Target, thiazole synthase from Alphaproteobacteria: MTQDPGKGVMINGEHRRVAEGTSIAQMIADIGLDPAKVAVERNLEIVPRSTFGEVMVEDGDEFEIVHFVGGG

Starting antibody Fv (H: and L: mark its heavy and light chains, each numbered sequentially; target residues have no prefix): VH: EVQLVQSGAEVKKPGSSVKVSCKASGYTSTKFNMNWVRQAPGQGLEWMGEIRAYKDEEFYAQKFQGRVTITADKSTSTAYMELSSLRSEDTAVYYCARKDHERKALGAGDYWGQGTTVTVSS VL: DIQMTQSPSSLSASVGDRVTITCRISENNDYIVAWYQQKPGKAPKLLIYANVLLEDGVPSRFSGSGSGTDFTLTISSLQPEDFATYYCQHVTYYPRTFGQGTKLEIK

Predicted starting complex, target first:
Amino acid sequence: MTQDPGKGVMINGEHRRVAEGTSIAQMIADIGLDPAKVAVERNLEIVPRSTFGEVMVEDGDEFEIVHFVGGG
Amino acid sequence: EVQLVQSGAEVKKPGSSVKVSCKASGYTSTKFNMNWVRQAPGQGLEWMGEIRAYKDEEFYAQKFQGRVTITADKSTSTAYMELSSLRSEDTAVYYCARKDHERKALGAGDYWGQGTTVTVSS
Amino acid sequence: DIQMTQSPSSLSASVGDRVTITCRISENNDYIVAWYQQKPGKAPKLLIYANVLLEDGVPSRFSGSGSGTDFTLTISSLQPEDFATYYCQHVTYYPRTFGQGTKLEIK
Repeated sequence: MTQDPGKGVMINGEHRRVAEGTSIAQMIADIGLDPAKVAVERNLEIVPRSTFGEVMVEDGDEFEIVHFVGGG
Repeated sequence: EVQLVQSGAEVKKPGSSVKVSCKASGYTSTKFNMNWVRQAPGQGLEWMGEIRAYKDEEFYAQKFQGRVTITADKSTSTAYMELSSLRSEDTAVYYCARKDHERKALGAGDYWGQGTTVTVSS
Repeated sequence: DIQMTQSPSSLSASVGDRVTITCRISENNDYIVAWYQQKPGKAPKLLIYANVLLEDGVPSRFSGSGSGTDFTLTISSLQPEDFATYYCQHVTYYPRTFGQGTKLEIK
């Protein structure tokens, strides 16, 4: 494997590369979603919205991200 | 295809313990959260605790802290809930509920066992 | 433990009615809520997850809404099979408490 400078993660079942030092809030924005309008599950645990800016993406993380339809 | 099958009904005396099992069938993932929920006759659902089997972490409702132990055996896809120092008010149906890693239920239980009736009486 | 206040505790309605059940949590917008249906003698069945998303196989007359502190389950046109008890559950923090339930009865 060649070394990549970022983190390898799964987002909604798809592999993605995320830059080193990326918060969950930044990751959500990078994929074109509004952090205020999504629910995030990381490794089978709900991430409280208030922590999106503090929780950093780690190598091997598995995310399920869904958009609030009613919040839309 | 996933089914959660729980152990059979139990009649217990006050002060004893009960251990209920919950076995998943038709299932191959080792990444799961298993919840235990009880329901006393005519009452609502009461969350007891959860095991995150992938991380070997357990969480308990304060009401049951010190009396409940939740464990899992990943090799047999079986979870267990043991409640000690039983009292008559522990008479209830006990359910296991599981979120599978491959399901998009976002922290919700999308598979439920059939329930195990535990009766505590003198 | 965080408490969820579910209302009403019981409700009588007719087939074809629109019904709304409400669940309230504290003044924090971190909460993600699931809704369950339970018929007598049966395990609960997941209806709605992530506040608004319909579980596979659940009829489209069921919908969820809300964020922040107030969450609702709506049945747009009540059917005979919908008479049951309904529960909300928050799933963001531990403990993952349930609301007290709403028993929906035929009028």

All structures and effects described here are model-based predictions, and none has been checked by experiment.

## Mutant 1: CDR-L2 and CDR-L3

The changes were L:Asn51→Trp, L:Val91→Phe and L:Thr92→Lys. L:Asn51 lay against Phe68, L:Val91 grazed Ile46, and L:Thr92 rested on Ile46 and Pro48. The combination was predicted to destabilize the complex severely and was dropped. No reliable binding mode emerged. Three larger side chains may have crowded this nonpolar surface, but none could be blamed individually.

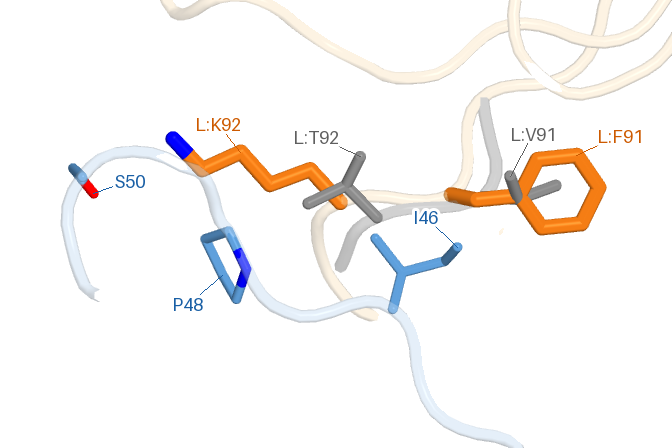
L:Thr92→Lys and L:Val91→Phe, overlaid on the parent pose near Ile46, Pro48 and Ser50, with old side chains gray, new ones orange and target residues blue. Only one of the repeated predictions is pictured each time, with dashes for its possible hydrogen bonds; some don't hold up in repeat predictions, and the text doesn't count them.

## Mutant 2: CDR-L2

L:Val52→Gln and L:Leu53→Asn replaced hydrophobic residues touching Phe68 and Val66, respectively. The pair was predicted to be neutral, and the parent sequence stood. Both amides hydrogen-bonded to the His67 backbone, and L:Gln52 also to its side chain. The polar gains probably just offset the lost packing.

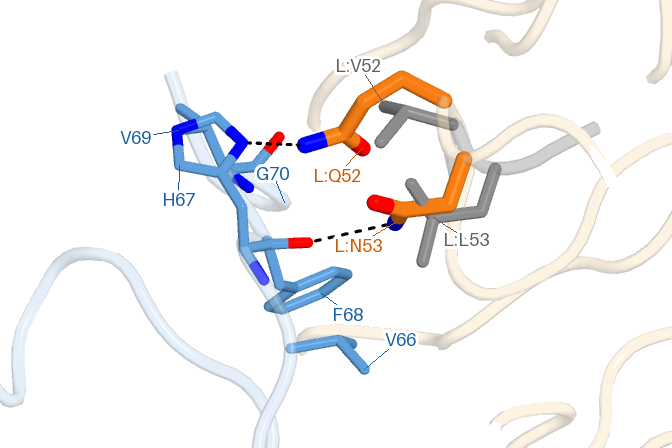
L:Val52→Gln and L:Leu53→Asn beside Val66, His67 and Phe68.

## Mutant 3: CDR-H2

H:Arg52→Asn removed a side chain that lay along Glu45 and formed a salt bridge with it. This mutant was predicted to bind better and became the parent sequence. H:Asn52 hydrogen-bonded to the Asn43 backbone, while H:Tyr54 and H:Lys55 settled against Asn43. The shorter residue apparently let the loop sit closer, which outweighed the salt bridge.

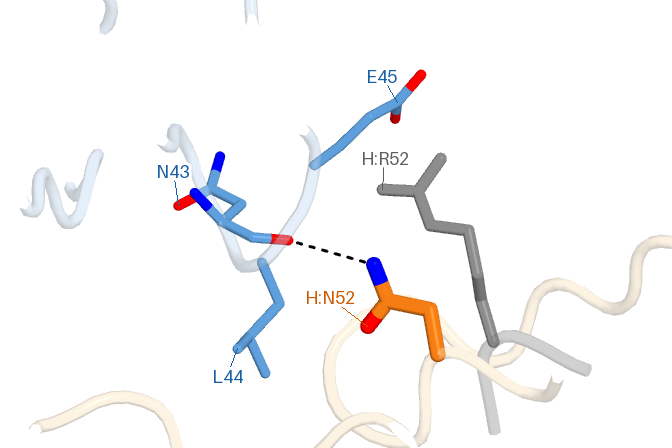
H:Arg52→Asn beside Asn43, Leu44 and Glu45.

## Mutant 4: CDR-H1 and CDR-L1

Next came H:Phe32→Tyr, at a residue that only brushed Leu44, and L:Ile32→Leu, at one contacting Ala39 and Ile46. Together they were predicted to be beneficial, and both were carried forward. Their own contacts stayed the same and did not explain the gain. Elsewhere, H:Asn33 added packing with Leu44, H:Leu106 reached Val40, and L:Asp30 exchanged contacts with Pro48 and Ser50 for a salt bridge to Arg49.

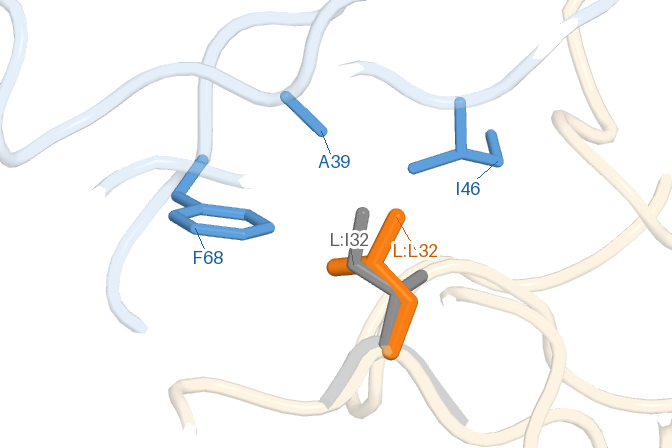
L:Ile32→Leu with Ala39, Ile46 and Phe68.

## Mutant 5: CDR-H2

H:Asn52→Arg put arginine back in place of the residue bonded to the Asn43 backbone. The reversion was predicted to bind much worse and was rejected. The Glu45 salt bridge returned, and H:Tyr54 took over bonding to the Asn43 backbone. However, packing was lost between H:Tyr54 and Glu62, H:Lys55 and Asn43, and H:Lys99 and Glu41. The long side chain seemed to disturb its neighbours.

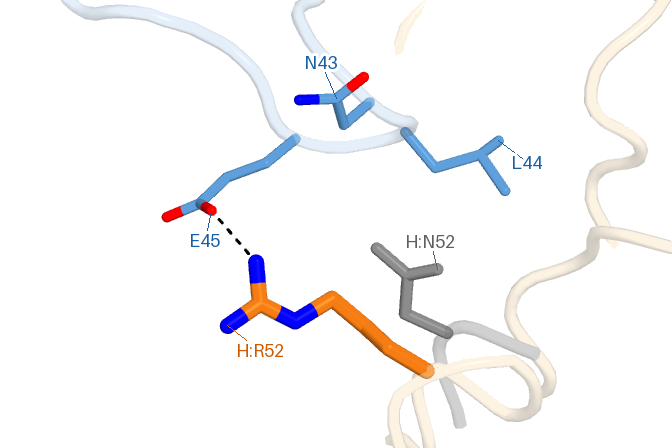
H:Asn52→Arg next to Asn43, Leu44 and Glu45.

## Mutant 6: CDR-H2, CDR-L1 and CDR-L2

This mutant combined H:Asn52→His, L:Leu32→Ile and L:Ala50→Ser. The old residues had, in order, bonded to the Asn43 backbone, contacted Ala39 and Ile46, and skimmed Phe68. The set was predicted to be strongly deleterious and was discarded. L:Ile32 kept the same partners, and L:Ser50 remained marginal. H:His52 engaged Glu45, and the same neighbouring contacts vanished as with arginine. That made bulk at H:52 the likely culprit, though it was not isolated here.

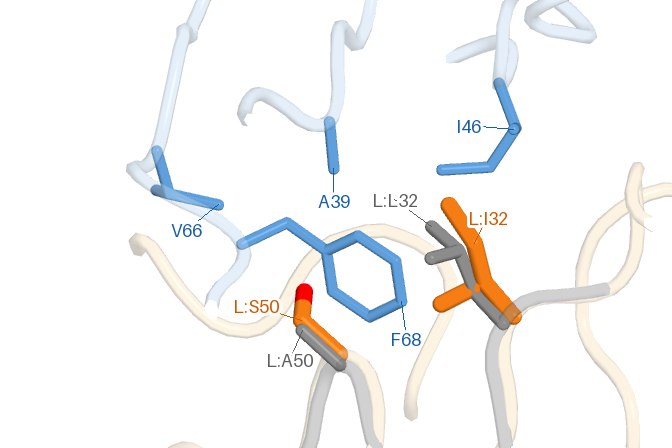
L:Leu32→Ile and L:Ala50→Ser near Ala39, Ile46, Val66 and Phe68.

## Mutant 7: CDR-H1, CDR-H3 and CDR-L3

The changes were H:Asn33→Val, H:His101→Thr and L:Thr92→Val. Both heavy-chain residues touched Leu44, with H:Asn33 hydrogen-bonding to its backbone and H:His101 to Glu62, while L:Thr92 met Ile46 and Pro48. The mutant was predicted to bind worse, so the parent sequence stayed. The new residues preserved the nonpolar contacts, but both hydrogen bonds disappeared, as did the L:Asp30 salt bridge. Those polar losses plausibly contributed.

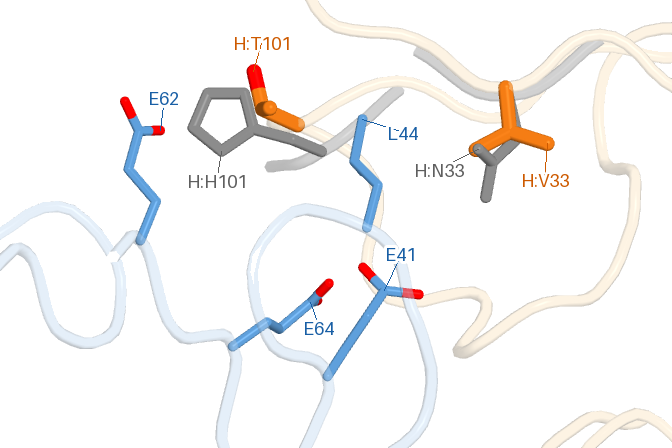
H:His101→Thr and H:Asn33→Val around Glu41, Leu44 and Glu62.

## Mutant 8: CDR-H2, CDR-H3 and CDR-L2

H:Tyr54→Phe and H:His101→Val removed two hydrogen bonds to Glu62, from residues that also touched Asn43 and Leu44, respectively. L:Leu53→Trp replaced a contact with Val66. The three were predicted to stabilize the complex and entered the parent sequence. H:Phe54 still covered Asn43 and Glu62, H:Val101 fitted against Leu44 and Glu62, and L:Trp53 lay against His67 while bonding to its backbone. Packing near Glu62 appeared able to replace hydrogen bonding, although the tryptophan might have supplied much of the gain.

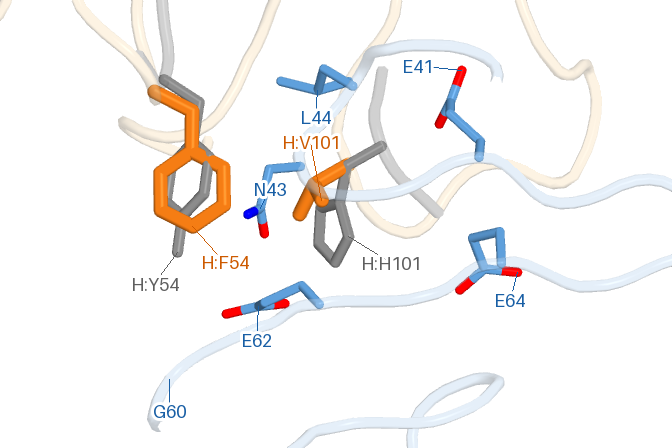
H:Tyr54→Phe and H:His101→Val with Asn43, Leu44 and Glu62.

## Mutant 9: CDR-H3 and CDR-L3

H:Asp100→Pro altered a residue just within reach of Leu44, and L:Thr92→Ile one resting on Ile46. The pair was predicted to be highly deleterious and was set aside. The antibody could no longer be placed with confidence. Proline may have distorted CDR-H3, or isoleucine may have been too bulky.

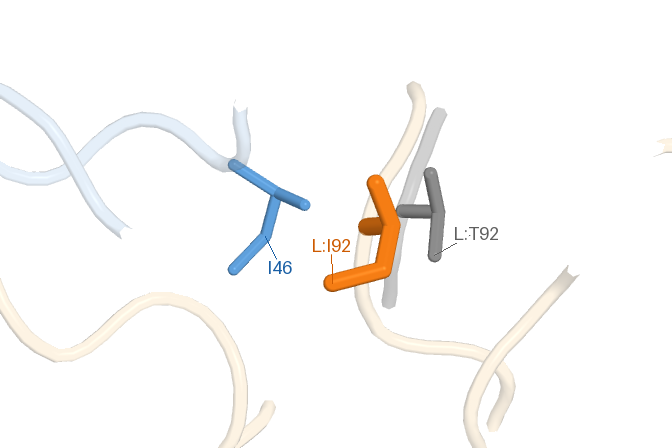
L:Thr92→Ile beside Ile46, superimposed on the parent pose.

## Mutant 10: CDR-H1 and CDR-L3

H:Lys31→Arg changed a salt-bridge partner of Glu62, and L:Arg96→Val a residue at the fringe of Leu44. Binding was predicted to be far worse, and neither change was kept. With no dependable pose, the cause remained unclear. Since H:31 kept its charge, one possibility was that L:Arg96 supported the loops or complemented the acidic surface nearby.

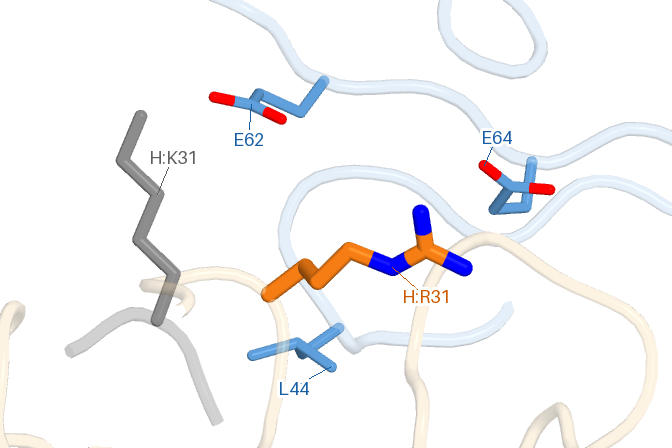
H:Lys31→Arg near Leu44, Glu62 and Glu64, laid onto the parent pose.

## Mutant 11: CDR-H2 and CDR-L3

H:Phe54→Gln took away the ring covering Asn43 and Glu62, while L:Tyr94→His changed a residue grazing Glu45. These were predicted to destabilize the complex and were not retained. L:His94 stayed peripheral, and H:Gln54 found no consistent partner. H:Asn52 lost its backbone bond, and H:Lys55 let go of Asn43 and Glu45, suggesting that the ring had steadied the whole loop.

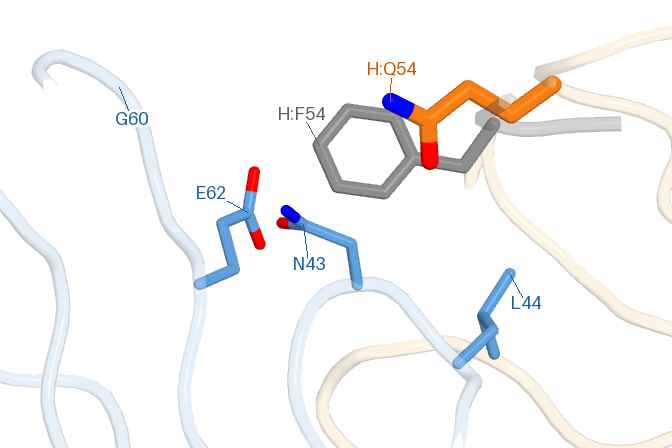
H:Phe54→Gln near Asn43, Leu44 and Glu62.

## Mutant 12: CDR-H3

H:Leu106→Ile altered a residue nestled among Ala39, Val40, Glu41, Ile46, Glu64 and Val66. The swap was predicted to be neutral, and leucine stayed. Isoleucine reached all the same partners except Val40, so this patch seemed to accept either shape.

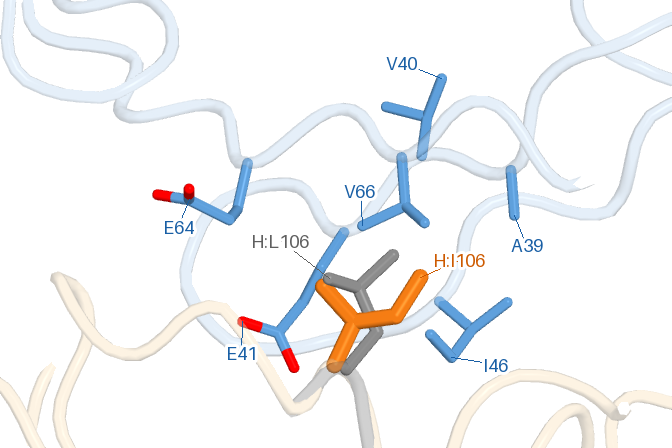
H:Leu106→Ile among Ala39, Val40, Glu41, Ile46, Glu64 and Val66.

## Mutant 13: CDR-H3

H:Gly107→His added a side chain where the backbone hydrogen-bonded to Glu41. This single change was predicted to destabilize the complex greatly and was rejected. No convincing pose remained. Histidine probably lacked room, or could not adopt the backbone conformation that glycine allowed.

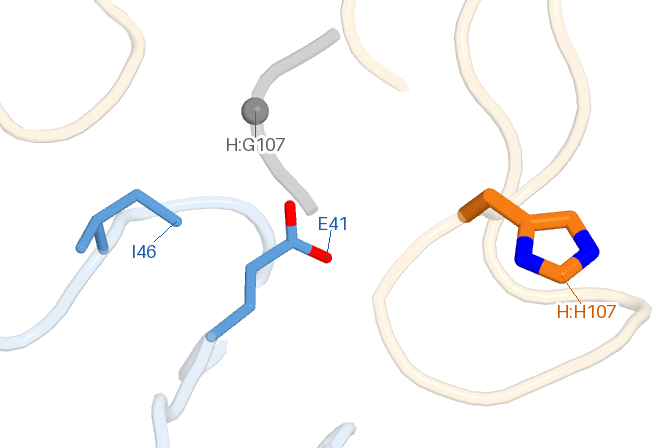
H:Gly107→His near Glu41 and Ile46, overlaid on the parent pose.

## Mutant 14: CDR-H3 and CDR-L3

H:Val101→Ala trimmed a residue contacting Leu44 and Glu62, and L:Thr92→Leu enlarged one on Ile46. The mutant was predicted to bind much worse, leaving the parent sequence in place. L:Leu92 still met Ile46, but H:Ala101 reached only Leu44. A gap beside Glu62 may have contributed, though every mutant altering L:Thr92 had also fared badly.

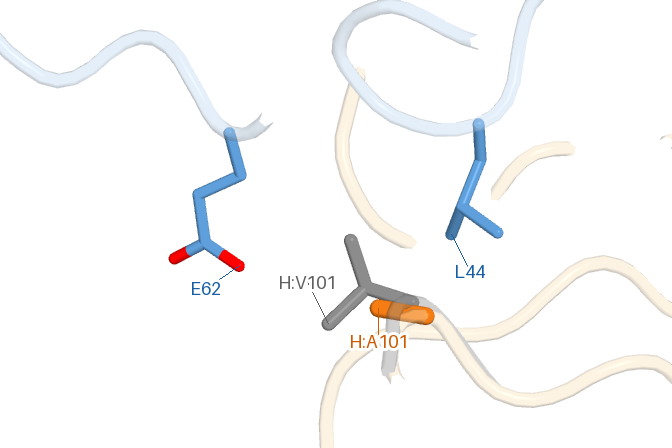
H:Val101→Ala with Leu44 and Glu62.

## Mutant 15: CDR-H3 and CDR-L1

The changes were H:Glu102→Lys, L:Tyr31→Val and L:Leu32→Tyr. H:Glu102 and L:Tyr31 lightly touched Glu64 and Phe68, respectively, while L:Leu32 sat against Ala39, Ile46 and Phe68. A strongly deleterious effect was predicted, and all three were dropped. H:Lys102 formed no salt bridge, and L:Val31 lost touch with the target. L:Tyr32 kept the packing and added a hydrogen bond to Arg49, but H:Val101 lost Glu62 and H:Leu106 lost Ile46. The larger ring may have displaced CDR-H3.

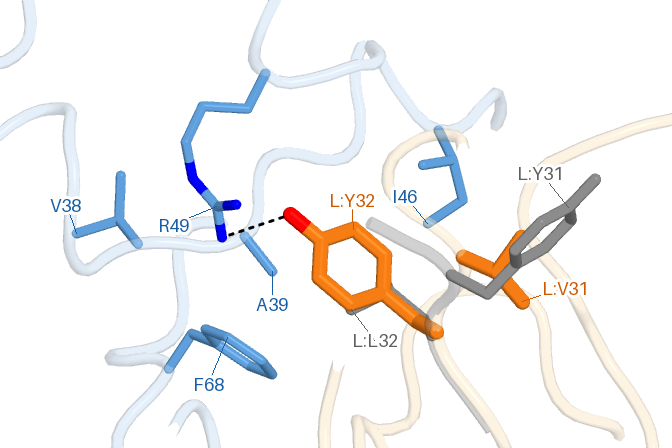
L:Leu32→Tyr and L:Tyr31→Val near Ala39, Ile46, Arg49 and Phe68.

## What the target favors

Mutant 8 was the best design overall and was predicted to bind far better than the start. It carried H:Phe32→Tyr, H:Arg52→Asn, H:Tyr54→Phe, H:His101→Val, L:Ile32→Leu and L:Leu53→Trp.

Final sequence: VH: EVQLVQSGAEVKKPGSSVKVSCKASGYTSTKYNMNWVRQAPGQGLEWMGEINAFKDEEFYAQKFQGRVTITADKSTSTAYMELSSLRSEDTAVYYCARKDVERKALGAGDYWGQGTTVTVSS VL: DIQMTQSPSSLSASVGDRVTITCRISENNDYLVAWYQQKPGKAPKLLIYANVWLEDGVPSRFSGSGSGTDFTLTISSLQPEDFATYYCQHVTYYPRTFGQGTKLEIK

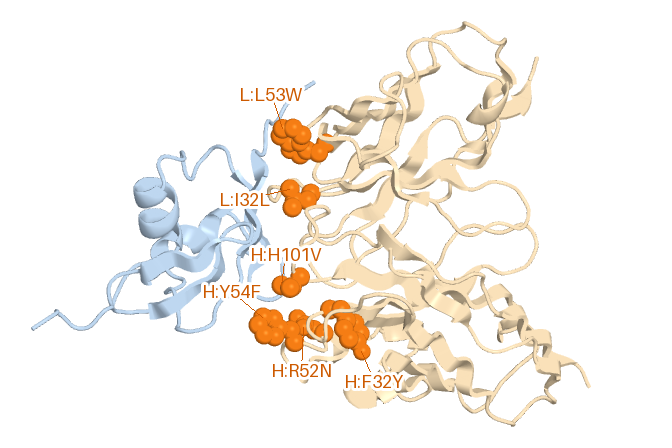
The final complex, with the target pale blue, the antibody pale orange and side chains that differ from the start as orange spheres.

The predictions favored close packing supported by backbone hydrogen bonds. Around Asn43, Leu44 and Glu62, that meant asparagine at H:52 and H:33, an aromatic ring at H:54 and valine at H:101. The face bearing Ala39, Ile46 and Val66 suited leucine or isoleucine at H:106, with glycine at H:107 bonding to Glu41. On the light chain, the best design placed leucine at L:32, threonine at L:92 and tyrosine at L:93 along Ala39, Ile46 and Pro48, and tryptophan at L:53 against His67. Salt bridges joined H:Lys31 to Glu62, H:Lys55 to Glu45, H:Lys99 to Glu41 and L:Asp30 to Arg49.

The clearest things to avoid were arginine at H:52, despite its salt bridge, and a bulky side chain at H:107. Proline at H:100, tyrosine at L:32 and replacements of L:Thr92 or L:Arg96 also looked unfavorable, but were seen only alongside other changes.